Antibody Fv mutants against a Bacteroidota STAS/SEC14 protein

The target was a STAS/SEC14 domain-containing protein from Bacteroidota, possibly a single domain of it. The site spanned helices and neighbouring strands and loops.

Target sequence: MKFNTKNNLDRVICKTEYQEENNWIFCDWEGYANVDAIKSWGLDFTDLVKKTKCPYLLNDDSKSTGPWTQAMDWIESVLIPKVIEAGLKYYAHVVSQNTFSEMSAKELNMNIGGHLEMATFKTVEEAKEWLKSKQA

Starting Fv: VH: EVQLVQSGAEVKKPGASVKVSCKASGYTSSILSTHWVRQAPGQGLEWIGGIYPMFGTTKYRRKFQGRVTMTADTSTSTVYMELSSLRSEDTAVYYCTRANVGIFGGALAYWGQGTLVTVSS VL: DVQVTQSPSSLSASVGDRVTITCRSSQSLLDDDGVNFLSWYLHKPGKAPQLLIYGASNRASGVPDRFSGSGSGTDFTLTISSLQPEDFATYYCLQTLGGRGTFGQGTKVEIK

Here is the predicted structure of the unmutated complex.
Amino acid sequence: MKFNTKNNLDRVICKTEYQEENNWIFCDWEGYANVDAIKSWGLDFTDLVKKTKCPYLLNDDSKSTGPWTQAMDWIESVLIPKVIEAGLKYYAHVVSQNTFSEMSAKELNMNIGGHLEMATFKTVEEAKEWLKSKQA
Amino acid sequence: EVQLVQSGAEVKKPGASVKVSCKASGYTSSILSTHWVRQAPGQGLEWIGGIYPMFGTTKYRRKFQGRVTMTADTSTSTVYMELSSLRSEDTAVYYCTRANVGIFGGALAYWGQGTLVTVSS
Amino acid sequence: DVQVTQSPSSLSASVGDRVTITCRSSQSLLDDDGVNFLSWYLHKPGKAPQLLIYGASNRASGVPDRFSGSGSGTDFTLTISSLQPEDFATYYCLQTLGGRGTFGQGTKVEIK
């Protein structure tokens, strides 16, 4: 199961796939994501979590060029609650170099209320190792 | 659980500034927004603005635009609200408040104890 | 700017009464995702506000069954099915569309 997300210029900016062999959903971001594209992705991603019952997300934002700050209110107030309800439990986020510099090391753990564990990583390899450790 | 602890009461003169702090304890929530709400004597609740600490993104009610600044120190889990050019009408109890990751629609689940700011000559 | 009008501004009631408070928004608070950006709060003097209802109709954790919310879009209702002594307070609705808040003016529920 997979889907693509396009920005307002009709360019593919995220490829999302349930990787059955790894038992995680992989999101591969590239380019600029406008707010409506992030919302569209969020709804399709939530549906994919429901259909696959996969609790693991590998979100590779390393090739993204746009800031996510414009969608933060929607992510907080709509997306996060919906994906928790859909069964997501572990979210590994691979940051871009620019985003990582701004976030610093303080932003590593989002285990709020025991519902969802979120962690940030510099590389896809580190994120994969973390997800594998949660699958044991 | 998340607990929000605010700085103590303040007495200010008109034209001064006040900076109120809000420290979170319990689970860390660096992505979740913090909002400020006030209640002046005899008045209802009034939303002032909010901040997303991770990127310092802010949204302010228009009447406070230009007088309010919200900042975050993620290393200490503390958010600040500074209100400048104080007037007697700014006398109020100021609350910080946060969403809970388990609820939606922008609802504000956690509340600080409130900080009384008195503006008098 | 979203406007929110709450009704009534005050009411008197007895323990055991059914109480209904309405909240009307100047624009729809229903997002394309089926989420209403409307919540209800209880506020007593000297205490912080307390969340009662989120997303128009969902009871917050620890909130008694006598509290319920209904409505969608522009018109919303908070109902207290059987008023208890601890429910005498001021009630507020809050819209949060687009990450910006507007409280209703409040409804004071007083003992008759």

All structures and binding outcomes here were predicted by computation, and none was measured in an assay. Numbering runs sequentially along each chain rather than by an antibody scheme. Binder residues are marked heavy-chain or light-chain, and unmarked residues are the target's.

The first mutant was heavy-chain A99P+I103Y, in CDR-H3, where the alanine had grazed E76 and the isoleucine P81. It was predicted to bind far better than the start and became the running best. The proline rested against E76, while the tyrosine only brushed S77 and P81. Heavy-chain S30 gained contact with E107, and heavy-chain F104 with K82. Proline may have stiffened the loop, but neither edit was tested alone.

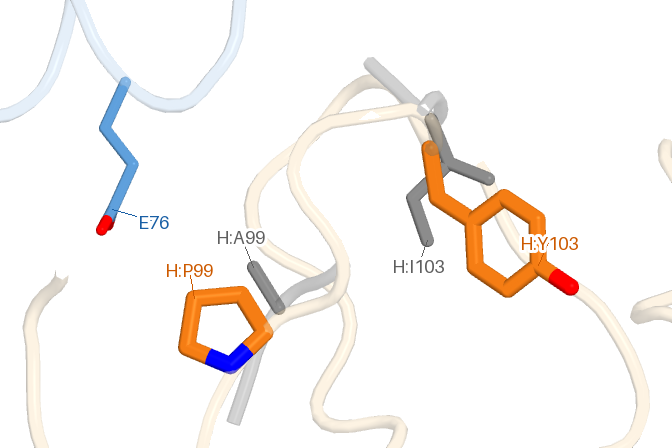
Heavy-chain A99P+I103Y near E76, with old side chains gray, new ones orange and target residues blue. These views use one predicted model apiece and draw its polar contacts as dashes; some don't hold up in repeat predictions, and the text doesn't count them.

Next came heavy-chain Y52R + light-chain D33F. The CDR-H2 tyrosine had lain against M72, D73 and E76, while the CDR-L1 aspartate had hydrogen-bonded to W74 and touched V78 and K82. This mutant outperformed the running best in silico and replaced it. In a shifted pose, the arginine kept M72 and formed salt bridges with D73 and E76, and the phenylalanine met K39, L43, W74 and V78. Pairing charges and covering a largely hydrophobic patch may both have helped.

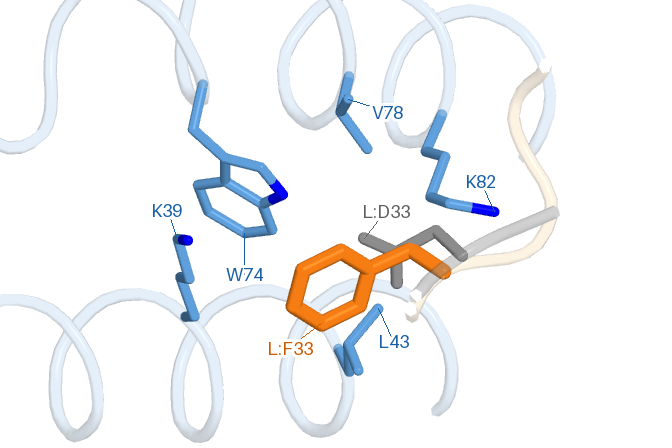
Light-chain D33F with K39, L43, W74, V78 and K82.

Heavy-chain L32H+R52V replaced the CDR-H1 leucine resting on E76 and the arginine bridging D73 and E76. Predicted binding was far worse, and both edits were dropped. No reliable pose emerged, so loss of the salt bridges was only a plausible explanation.

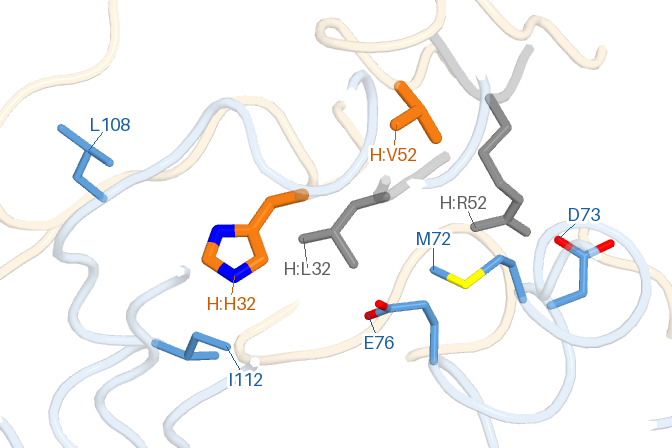
Heavy-chain L32H+R52V with M72, D73, E76, L108 and I112.

Heavy-chain L32H+Y110T changed the same leucine at E76, along with a CDR-H3 tyrosine that had grazed N111. It performed about the same in silico, and the running best stayed. The pose shifted, leaving the histidine lightly touching E76, I112 and G113 and the threonine without a steady contact. Tolerance of the histidine here pointed to heavy-chain R52V as the likelier cause of the previous decline.

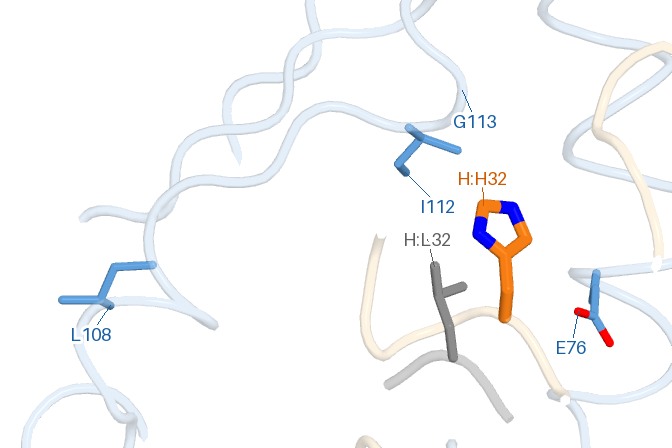
Heavy-chain L32H with E76, L108, I112 and G113.

Heavy-chain V101A+G102A altered adjacent CDR-H3 residues. The valine had contacted I80 and M110, and the glycine had skimmed P81, I84 and I112. The mutant was predicted to bind better and became the running best. The pose moved, placing the first alanine on I112 and the second on H115. Heavy-chain Y27 gained G113 and G114, and heavy-chain M54 traded F100 for M110. Trimming the valine or restraining the flexible glycine position may have let the loop settle more favorably.

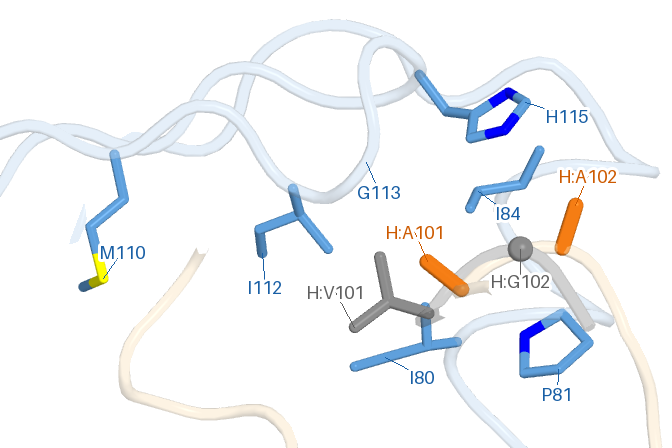
Heavy-chain V101A+G102A with I80, P81, I84, M110, I112 and H115.

In heavy-chain K59Y+F104Y, the edits fell on a CDR-H2 lysine salt-bridged to D73 and a CDR-H3 phenylalanine lying on P81 and K82. The pair underperformed in silico and was not kept. Heavy-chain Y59 hydrogen-bonded to D73, while heavy-chain Y104 kept the ring's contacts and added a hydrogen bond to E85. These bonds perhaps could not compensate for the lost charge pair.

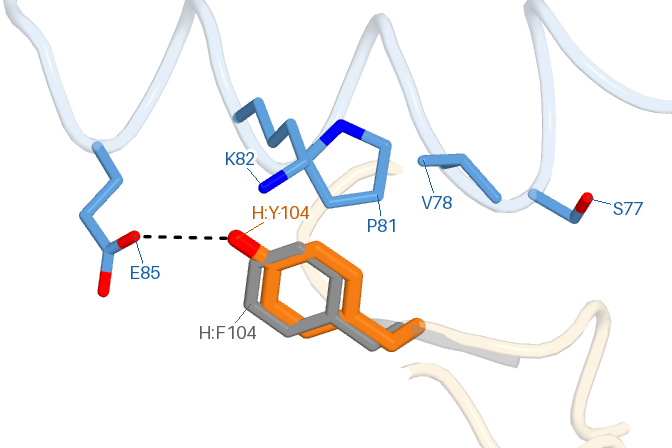
Heavy-chain F104Y with S77, V78, P81, K82 and E85.

Heavy-chain Y27R+K59Q exchanged the CDR-H1 tyrosine covering N111, G113 and G114, and again the lysine paired with D73. It was predicted to bind worse, so the running best stood. The arginine retained only N111, and the glutamine scarcely reached D73. Either reduced packing or the missing salt bridge could have been responsible.

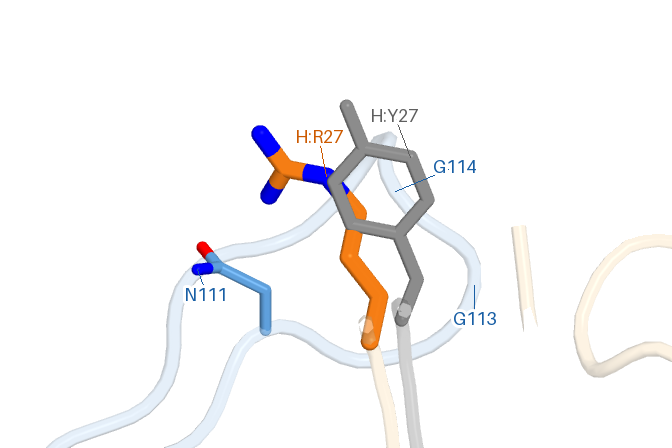
Heavy-chain Y27R with N111, G113 and G114.

Heavy-chain R52K+P99L changed the arginine spanning M72, D73 and E76 and the proline against E76. This mutant underperformed in silico and was set aside. The lysine preserved both salt bridges and the leucine still met E76, although heavy-chain F104 lost K82. The contacts explained little, but arginine's broader hydrogen-bonding group or proline's rigidity may have mattered.

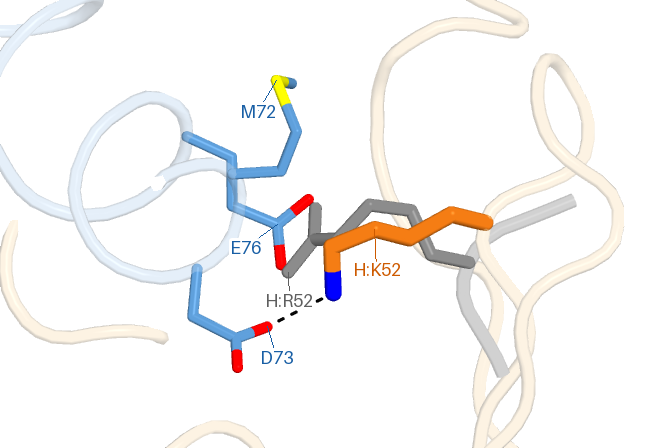
Heavy-chain R52K with M72, D73 and E76.

Heavy-chain S30V+R52D replaced a CDR-H1 serine that had brushed E107 and M110, plus the arginine paired with D73 and E76. The prediction was for worse binding, and neither edit was retained. The valine packed against L108 and M110, but the aspartate merely grazed M72. Losing both salt bridges and placing a negative charge near two acids probably outweighed any added packing.

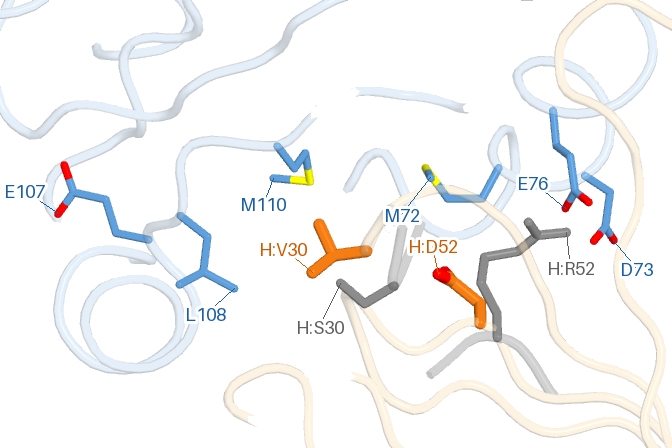
Heavy-chain S30V+R52D with M72, D73, E76, E107, L108 and M110.

Heavy-chain F55Y + light-chain V35I involved a CDR-H2 phenylalanine on T69 and M72 and a CDR-L1 valine on V78. Predicted binding was essentially unchanged, and the running best remained. Both new side chains kept their predecessors' partners, suggesting room for an extra hydroxyl or methyl group but little use for it.

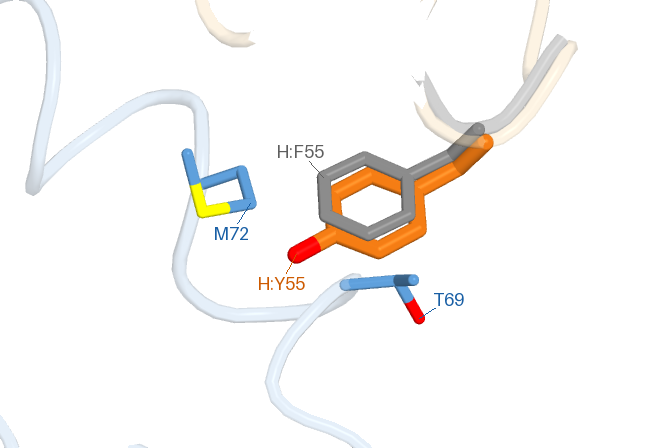
Heavy-chain F55Y with T69 and M72.

Heavy-chain F55L+A101K changed that same ring on T69 and M72, together with the alanine on I112. It underperformed by a wide margin in silico and was discarded. The leucine held only T69, the lysine lay against I80 and I84, and heavy-chain Y27 lost G113 and G114. A long, charged side chain among isoleucines was probably costly, though losing the ring's contact with M72 may have contributed.

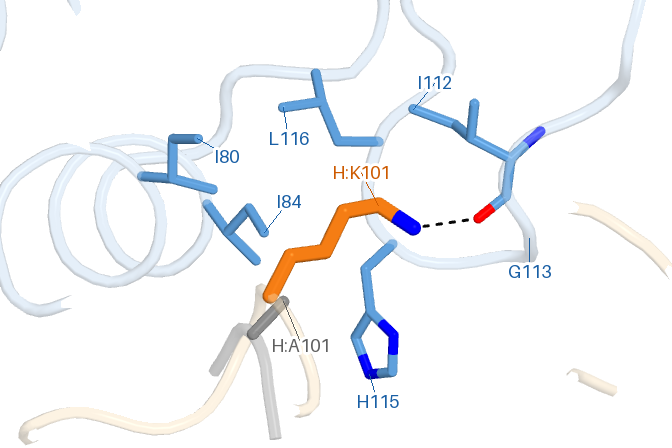
Heavy-chain A101K with I80, I84, I112, G113, H115 and L116.

Heavy-chain K59H+A101P revisited the lysine bridging to D73 and the alanine touching I112. The mutant was predicted to bind worse and was not carried forward. The histidine hydrogen-bonded to D73, and the proline kept I112. Histidine is mostly neutral, so lost charge was again a likely cause, although proline could also have strained the loop.

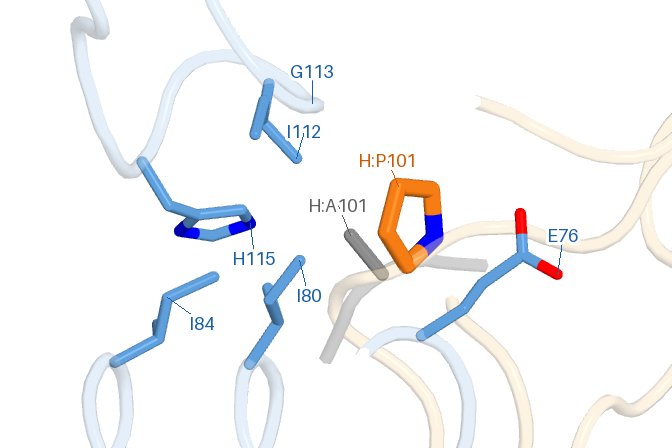
Heavy-chain A101P with E76, I80, I84, I112, G113 and H115.

With heavy-chain P99E+A101R, the proline on E76 and the alanine on I112 were replaced. Modelled binding was far worse, leaving the running best in place. The glutamate hydrogen-bonded to S77 but sat close to the like charge of E76. The arginine contacted I80 and I112, while heavy-chain Y27 lost G113 and G114 and heavy-chain A102 lost H115. Repulsion and crowding were both plausible causes.

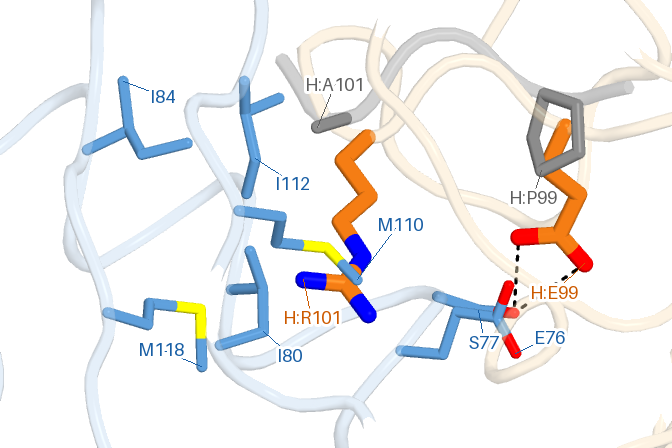
Heavy-chain P99E+A101R with E76, S77, I80, I84, M110 and I112.

Heavy-chain F104R+G106I swapped the phenylalanine on P81 and K82 and a CDR-H3 glycine that had skimmed S77. It was predicted to bind far worse and was dropped. The arginine kept P81 and formed a salt bridge with E85, but approached the positive K82. The isoleucine pressed against S77. Heavy-chain P99 lost E76, heavy-chain A101 lost I112 and light-chain F37 lost V78, suggesting that repulsion or added bulk had unsettled the interface.

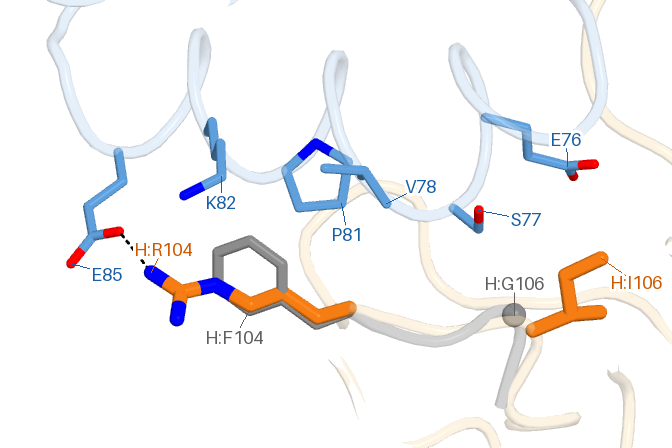
Heavy-chain F104R+G106I with E76, S77, V78, P81, K82 and E85.

The overall best was the fifth mutant, carrying heavy-chain Y52R+A99P+V101A+G102A+I103Y and light-chain D33F. It was predicted to bind far better than the start, with a confidently modelled interface.

Final Fv: VH: EVQLVQSGAEVKKPGASVKVSCKASGYTSSILSTHWVRQAPGQGLEWIGGIRPMFGTTKYRRKFQGRVTMTADTSTSTVYMELSSLRSEDTAVYYCTRPNAAYFGGALAYWGQGTLVTVSS VL: DVQVTQSPSSLSASVGDRVTITCRSSQSLLDDFGVNFLSWYLHKPGKAPQLLIYGASNRASGVPDRFSGSGSGTDFTLTISSLQPEDFATYYCLQTLGGRGTFGQGTKVEIK

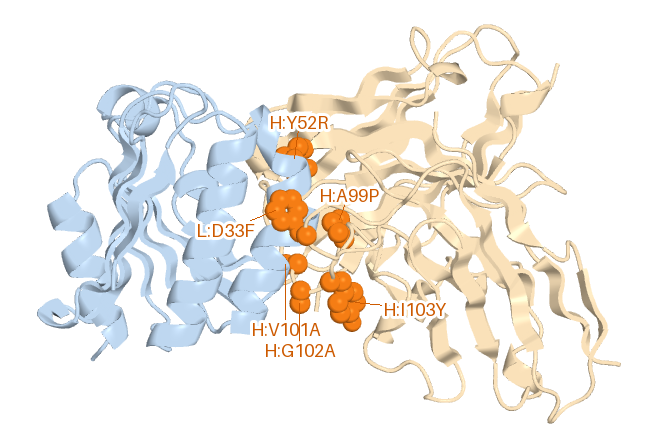
The whole final complex, with the target pale blue, the binder pale orange and side chains that differ from the start as orange spheres.

Because edits came in pairs, preferences at single positions remained inferences. The predictions favored positive charge facing D73 and E76, supplied by heavy-chain R52 and heavy-chain K59. They favored compact CDR-H3 residues, with heavy-chain P99 on E76, heavy-chain A101 on I112 and heavy-chain A102 on H115. Aromatic rings suited the surrounding surface: light-chain F33 against K39, L43 and W74, heavy-chain Y27 over N111, G113 and G114, heavy-chain F55 on T69 and M72, and heavy-chain F104 on P81 and K82. Hydrogen bonds from heavy-chain S33 to E76 and from the heavy-chain G105 backbone to S77 also supported the modelled interface, though neither position was varied.

The predictions disfavored removing either positive charge, putting acids near D73 and E76, placing long charged side chains at heavy-chain position 101, and combining positive charge beside K82 with bulk at heavy-chain position 106.